The target is a bifunctional DNA primase/polymerase-like protein from Sphingomonadales.

Target sequence: MSEAASYVSSGLALVPIPKGSKGPRHLGWNEARNAIMDTRSAAGHEGNWGLAHAYCSPEPTCALDIDDMALANDWLASRGVDLEQLIDAPDCVQILSGRKNRCKALYRLPPGASAMPSLAIHIPFAQRSSVTILEFRCASLNGVTVQDILPPSIHPRTGAPYEWGGNGHWRSMPEIPSNLLALWQSELSTREASRCPVPPLIKRINDTPRQRARLTDMLSIISADCSYERYRDVVWAILSLGWTDGLQVAERWCRTAPHRYDDRNFHLVAANHDLSRSPTLGTIVHFAREEGWDG

Starting minibinder: MSIEDFGTEDEYLQEFFRQLEEAKAAGASFEDALLLVKRFKAQYRENMRQAGEDAPENLNEIVAEFQVAVFLPRR

In silico complex, binder last:
């Protein structure tokens, strides 16, 4: 009996993963109709297998996925959860990727439980950024599954096999500890309260005659015959204002250097706008002052 | 220009290109497509996280090329 056949016989639902990948890439991979839940269906795939958490029987499975052991330990301890106690438990089931400073523990949800939304926990890292320290993994907000790759899959980057670890065995996967489940539920509730019916808006600079005049004045001083990096930064900063005609404002500025202006290049720069790294109005103010603006 | 010209086997990218073509056929402007691209990138990154995969580092460049190819055909 293949490893995949053993998994499905034990009530674990599977996702077929292409050889050389750690995750699925086909459309609909996370839908229940595409999950492998029987031995005949399991026999047709040569490659890696993922655990389709939400579709496992009799209860969904879940993962506590630790991205940084020290940071996660501190965060969990401050919330009454002892990570070392979880990892060292006699029934703890883990997937080992061969990567240091990481851990993935697997659990069953309690009898009768429905799949739970996954949640990544972030903490501040340097000014204006954050780092993910751990994830609770089971399902999406829409109820389709999240997956985690199963042994004996091969990690595509390191070439090392994923292995079973911990003191327990995957055939006897433990129920998630009640304090860990309560923490997961509490964090989901906090996230919902933060997103409740006044969603965080992308902050727009007020589109007023004064702000438009100020922007026009600054842009009149900043040369569009500049480095690619400055050209991009000015275009992206204008787009970040959220004004309905922002693209036209940016194009007008670019066209003040007609000898360098290229319609296709401008539209590629605009279409490549990376919101995660976007400059803001302050960048335009900075460039204008470098060029002599006295406002 | 067609999706085959980009040589991707990623089904989510292929589907997004088709959605851009449909949007243009339905009268969407380049500006309308900027919103579609932003939504797609967010959805794609979330799907990759759920799949345990990393999004391509050049995802922004890929979808920008799609948008320009569909909305600004070469002359």
């Amino acid at each position: 009996m293949s490893e995949a056949a053993s998994y499905v016989s034990s009530g674990l639902a599977l996702v077929p993963i292409p050889k050389g990948s750690k995750g699925p890439r086909h459309l609909g991979w996370n839908e229940a109709r595409n999950a492998i839940m029987d031995t005949r269906s399991a026999a047709g795939h040569e490659g890696n297998w993922g655990l389709a958490h939400a579709y496992c029987s009799p209860e969904p499975t879940c993962a506590l996925d630790i991205d940084d052991m020290a940071l996660a330990n501190d965060w969990l301890a401050s919330r009454g959860v002892d990570l070392e106690q979880l990892i060292d438990a006699p029934d703890c089931v883990q997937i080992l990727s061969g990567r240091k400073n990481r851990c993935k523990a697997l659990y069953r949800l309690p009898p009768g439980a429905s799949a739970m939304p996954s949640l990544a926990i972030h903490i501040p890292f340097a000014q204006r950024s954050s780092v993910t320290i751990l994830e609770f993994r089971c399902a999406s907000l829409n109820g389709v599954t999240v997956q985690d790759i199963l042994p004996p899959s091969i990690h595509p980057r390191t070439g090392a096999p994923y292995e079973w670890g911990g003191n327990g065995h995957w055939r006897s996967m433990p129920e998630i500890p009640s304090n860990l489940l309560a923490l997961w539920q509490s964090e989901l509730s906090t996230r919902e309260a933060s997103r409740c019916p006044v969603p965080p808006l992308i902050k727009r600079i007020n589109d007023t005659p004064r702000q438009r005049a100020r922007l026009t004045d600054m842009l009149s001083i900043i040369s569009a015959d500049c480095s690619y990096e400055r050209y991009r930064d000015v275009v992206w900063a204008i787009l970040s204002l959220g004004w309905t005609d922002g693209l036209q404002v940016a194009e007008r500025w670019c066209r003040t250097a007609p000898h360098r202006y290229d319609d296709r290049n401008f539209h590629l720069v605009a279409a490549n706008h990376d919101l995660s790294r976007s400059p803001t109005l302050g960048t335009i103010v900075h460039f204008a002052r470098e060029e002599g603006w006295d406002g | 220009m067609s999706i085959e010209d980009f040589g991707t086997e990623d089904e989510y990218l292929q589907e997004f290109f088709r959605q851009l073509e449909e949007a243009k056929a339905a009268g969407a402007s380049f500006e309308d497509a900027l919103l579609l691209v932003k939504r797609f990138k967010a959805q794609y990154r979330e799907n990759m996280r759920q799949a345990g995969e990393d999004a391509p580092e050049n995802l922004n460049e890929i979808v920008a090329e799609f948008q320009v190819a569909v909305f600004l055909p070469r002359r």

All structures and binding changes described here are computed predictions, not measurements.

The starting design serves as the template until a variant improves on it. The first mutation is A51->L, in binder helix 2, where alanine rests against target P24 and W29 and makes a backbone hydrogen bond to Q147. Predicted binding deteriorates sharply. The variant cannot be placed reliably on the target, which suggests that leucine is too bulky here.

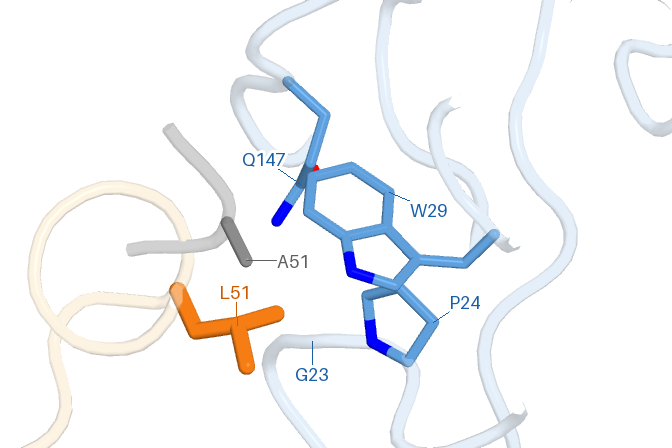
A51->L, with the old side chain in gray, the new one in orange, and target G23, P24, W29 and Q147 in blue. The close-ups each come from a single predicted structure, whose polar contacts are dashed; the text goes by what most predictions agree on, which may be fewer bonds.

The next variant combines E11->R, F30->I and N60->M, one in each helix. Binder E11 touches target H26 and L27, F30 meets target L247 and H267, and N60 hydrogen-bonds to target D274. This binder is predicted to underperform the template. No dependable pose emerges, and the loss cannot be assigned to any one mutation.

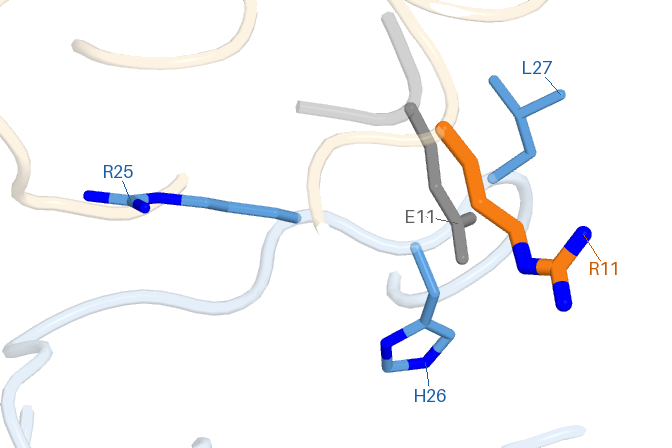
E11->R beside target R25, H26 and L27.

L72->Y replaces a loop leucine lying against target H267. By prediction, the binder may well hold the target much as before. Tyrosine contacts target D263 and hydrogen-bonds to H267 and, through its backbone, R264. Binder K38 leaves target L275, perhaps offsetting these gains. The template keeps leucine.

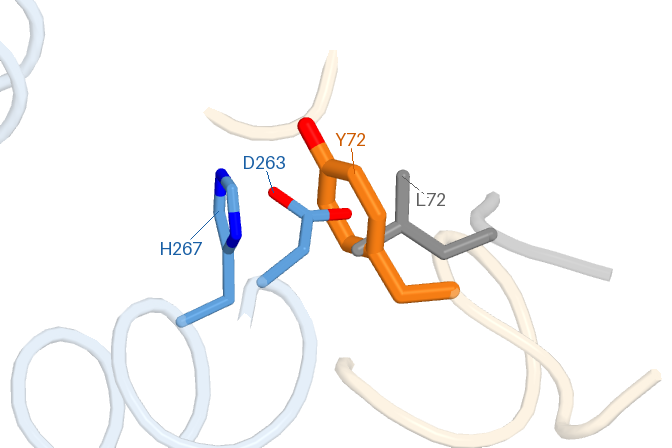
L72->Y with target D263 and H267.

K38->F and R49->W both alter helix 2. K38 touches target L275, while R49 forms a salt bridge with target E135 and a backbone hydrogen bond to target R137, whose positive charge lies near its own. Together the mutations raise predicted affinity, and the variant becomes the template. F38 retains the L275 contact. W49 lies against target S118, L119 and E135, hydrogen-bonds to E135 and preserves the backbone bond. Added packing and relief of charge repulsion may help, although neither mutation is tested alone.

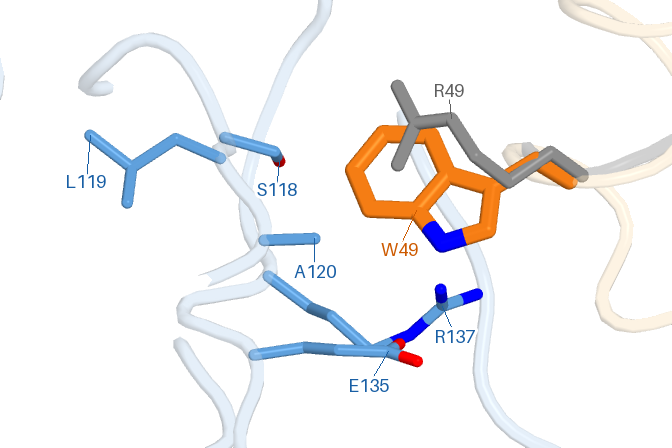
R49->W among target S118, L119, A120, E135 and R137.

E11->R is now joined by Q50->M and A64->R. E11 contacts target H26 and L27; Q50, in helix 2, rests on target W29 and V146; A64, in helix 3, meets target A271 and N272. Next to the template, this variant is expected to bind worse. M50 preserves glutamine's contacts, but R11 only grazes target R25 and R64 finds no lasting partner. The binder shifts, and its E65 loses a salt bridge to target R264. The arginines are the likelier cause, though this is unproven.

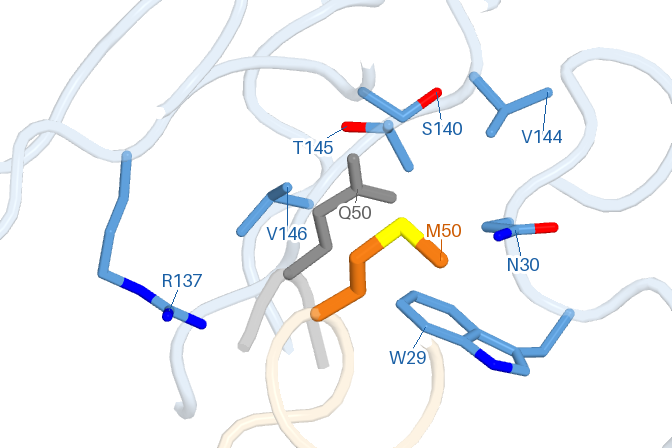
Q50->M near target W29, R137 and V146.

W49->Y exchanges the tryptophan lying against target S118, L119 and E135 for a smaller aromatic residue. The variant is predicted to be about as good a binder as the template, which retains W49. Tyrosine keeps only the backbone hydrogen bond to target R137. Tryptophan's packing thus seems dispensable, and the earlier gain may owe more to removing arginine or to K38->F.

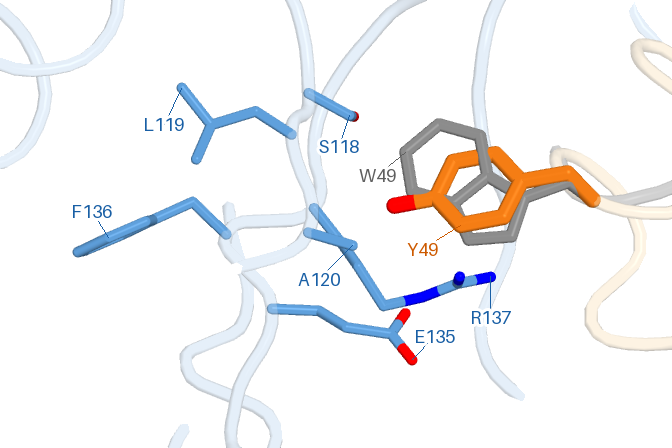
W49->Y near target S118, L119, E135 and R137.

A51->Y puts an aromatic ring where alanine meets target P24 and W29. Modelled binding deteriorates greatly, and no credible complex results. As with leucine, the probable difficulty is fitting a large side chain into a space suited to a methyl group.

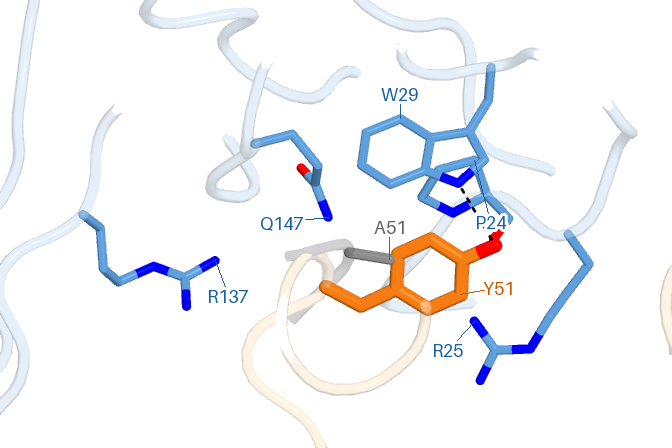
A51->Y among target P24, R25, W29, R137 and Q147.

A51->L returns to the same site beside target P24 and W29, now on the template carrying F38 and W49. This binder is computed to underperform the template. Here leucine is accommodated, touching target G23, P24 and W29 and keeping the backbone bond to Q147, but binder E53 loses its packing against target G23. The extra bulk may disturb the adjoining binder loop.

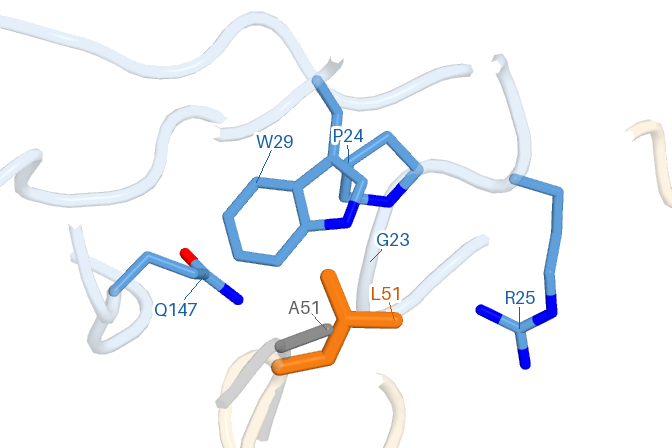
A51->L among target G23, P24, R25, W29 and Q147.

D10->Y changes a loop aspartate that only brushes target R25. The prediction is that this binder may well bind about as before. Tyrosine settles against R25, and binder E53 gains a hydrogen bond to target S21, but these contacts apparently add little. D10 stays.

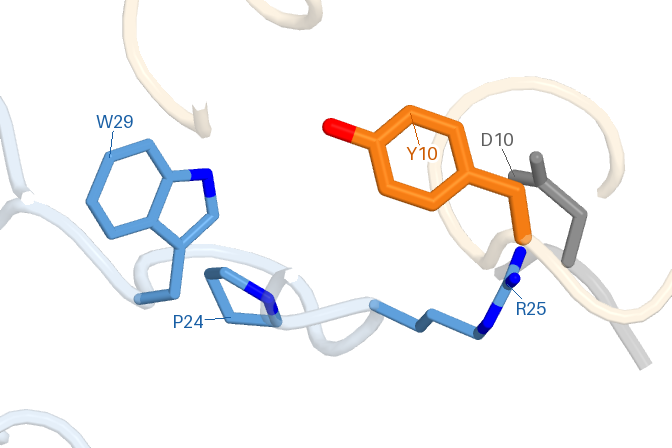
D10->Y beside target P24, R25 and W29.

K41->L removes a helix 2 lysine in marginal contact with target H273. The mutation lowers predicted affinity steeply and leaves the binding pose uncertain. So faint an original contact does not explain so large a loss, though lysine's charge or hydrogen-bonding ability may matter.

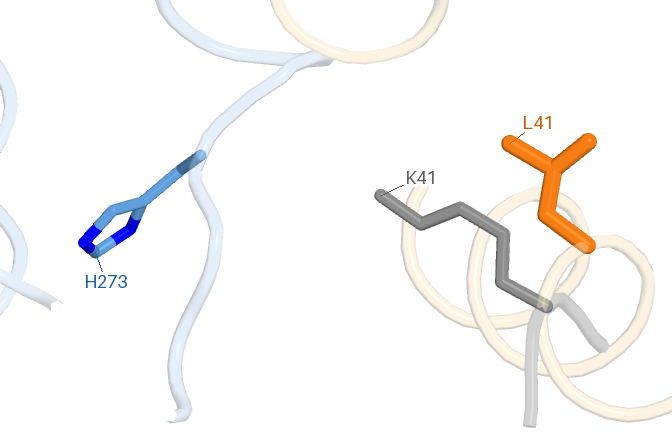
K41->L laid onto the template's pose, beside target H273.

A51->Y is next paired with G52->E. Alanine sits against target P24 and W29, and the neighboring loop glycine makes a backbone hydrogen bond to target K22. Compared with the template, the variant is expected to bind far worse. Its position on the target is unresolved. Since A51->Y alone also causes a large loss, little can be inferred about glutamate.

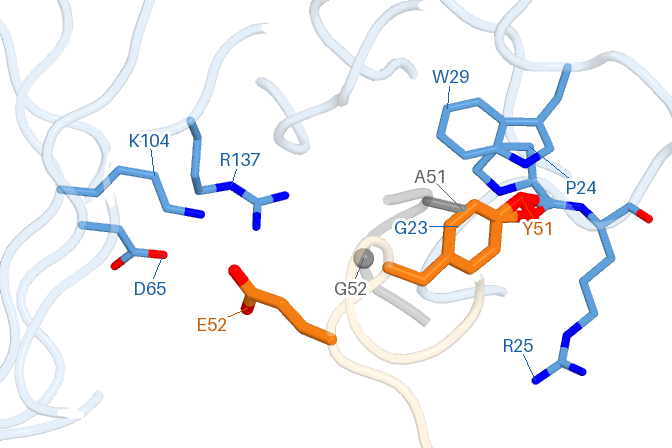
A51->Y and G52->E near target G23, P24, R25 and W29.

Another variant combines F30->L and E31->A in helix 2 with E53->L in the following loop. F30 touches target L247 and H267, and E31 also meets L247. E53 contacts target K22, hydrogen-bonds to the G23 backbone and forms a salt bridge with R25. The variant is predicted to be the stronger binder and becomes the template. L30 keeps phenylalanine's partners, A31 merely skims target T244, and L53 lies along target K22, G23 and R25. Leucine may replace the salt bridge by packing on the nonpolar stems of lysine and arginine, but the three contributions cannot be separated.

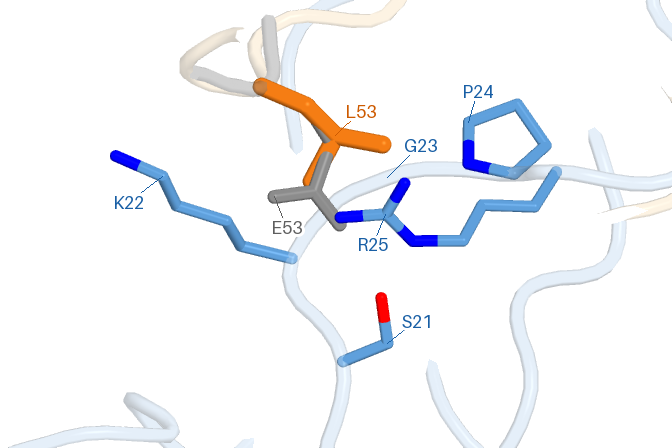
E53->L beside the target loop from S21 to R25.

E11->D shortens a helix 1 residue that touches target H26 and hydrogen-bonds to the R25 and L27 backbones. It comes with Q67->L, at a helix 3 position touching target A271. Predicted binding holds roughly steady, and neither mutation is kept. D11 preserves the L27 bond, suggesting that either acid can serve. L67 makes only glancing contact with target H267 and A271, while contacts elsewhere are both gained and lost.

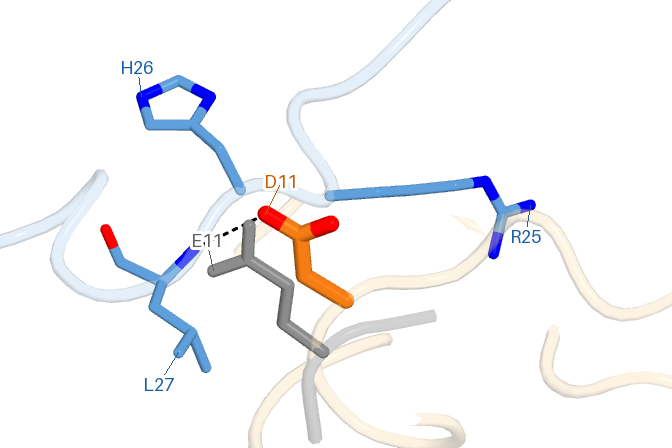
E11->D with target R25, H26 and L27.

N47->E adds a negative charge to helix 2, where asparagine lightly touches target W29 and N30. The binder is predicted to fall far short of the template. Glutamate gains a hydrogen bond to N30, so the contacts do not explain the loss. One possibility is the cost of partly shielding a charge from water.

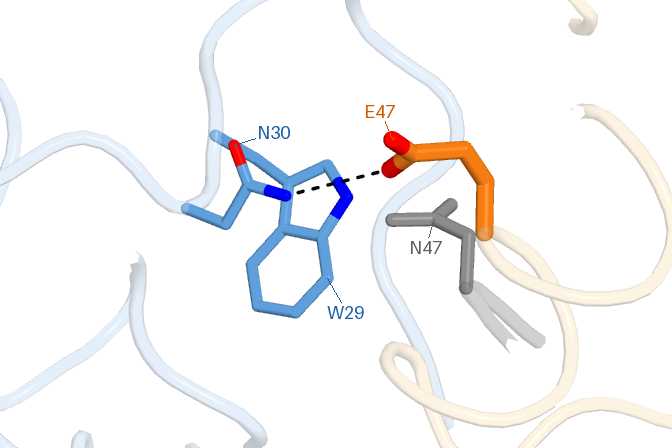
N47->E beside target W29 and N30.

R39->L, N47->F and A64->M are made together. R39, in helix 2, has no consistent target partner, N47 brushes target W29 and N30, and A64 rests on target A271. By prediction, this binder may well bind far less avidly. None of the new residues holds a contact, the pose moves, and binder Q50 leaves target W29. Bulk at binder position 47 or 64 could be responsible.

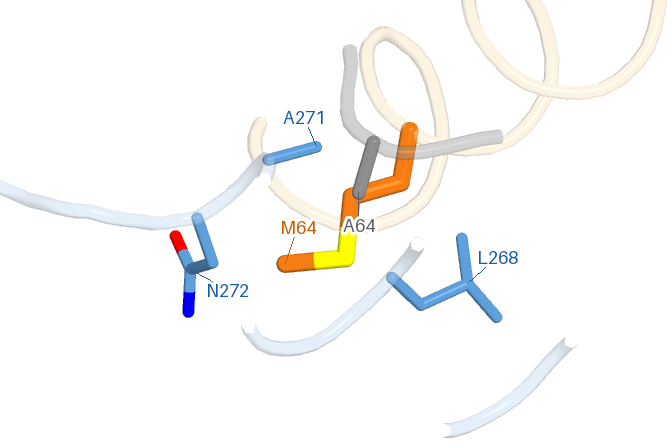
A64->M near target L268, A271 and N272.

Q67->Y replaces the helix 3 glutamine that touches target A271. The mutation raises predicted affinity substantially and enters the template. Tyrosine lies against both H267 and A271 of the target, while binder L34 trades target L239 for L247, A270 and A271. The broad ring probably covers this target helix more fully than glutamine or the leucine tried earlier.

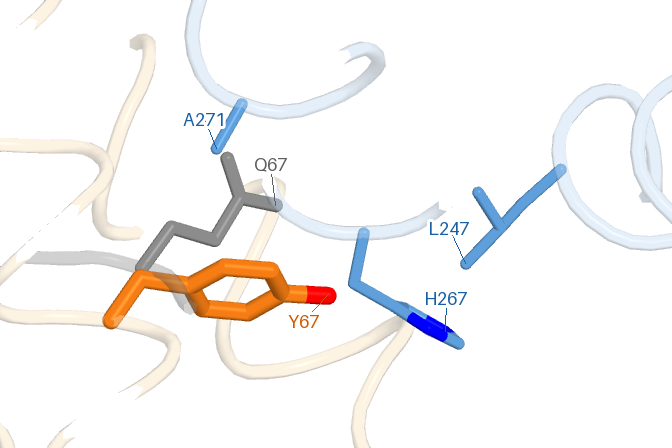
Q67->Y with target L247, H267 and A271.

E11->W and L72->Q alter separate patches. E11 touches target H26 and L27 and hydrogen-bonds to the L27 backbone, while L72 rests against target D263, R264 and H267. Next to the template, the variant is expected to bind worse, and it is set aside. W11 retains only packing on L27, Q72 disengages, and binder Y12 loses its hold on target H26, L27 and G28. Disruption of either patch could account for the decline.

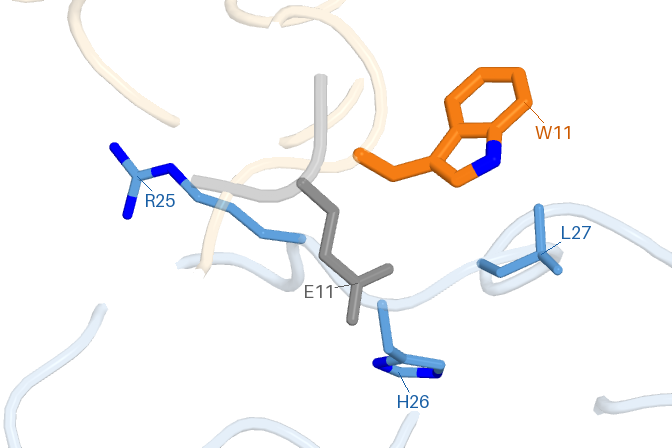
E11->W beside target R25, H26 and L27.

The best design overall carries F30->L, E31->A, K38->F, R49->W, E53->L and Q67->Y. It has a confidently modelled interface and is predicted to bind far better than the start.

Final sequence: MSIEDFGTEDEYLQEFFRQLEEAKAAGASLADALLLVFRFKAQYRENMWQAGLDAPENLNEIVAEFYVAVFLPRR

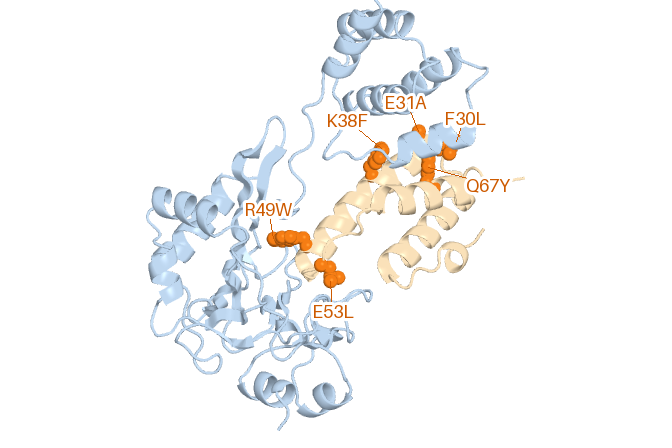
The final complex, with the target in pale blue, the binder in pale orange and side chains that differ from the start as orange spheres.

The predictions favor a binder that spans two regions of this target. Around target K22 to W29 and the nearby strands, they favor an acid at binder position 11, a small alanine at 51, and intact contacts from Y12 and Q50. The backbone of binder residues 49 to 51 hydrogen-bonds to target R137 and Q147, and position 49 accepts tryptophan or tyrosine. Binder L53, like L30, A31 and F38, is supported only as part of a combination.

Along the target helix from D263 to N272, the predictions favor a largely nonpolar binder surface of L30, L34, A64, V68 and L72, with tyrosine at 67 giving the clearest single gain. They disfavor bulky residues at 51, glutamate at 47 and leucine in place of K41. Arginine or tryptophan at 11 and long side chains at 64 are also suspect, although these appear only alongside other mutations.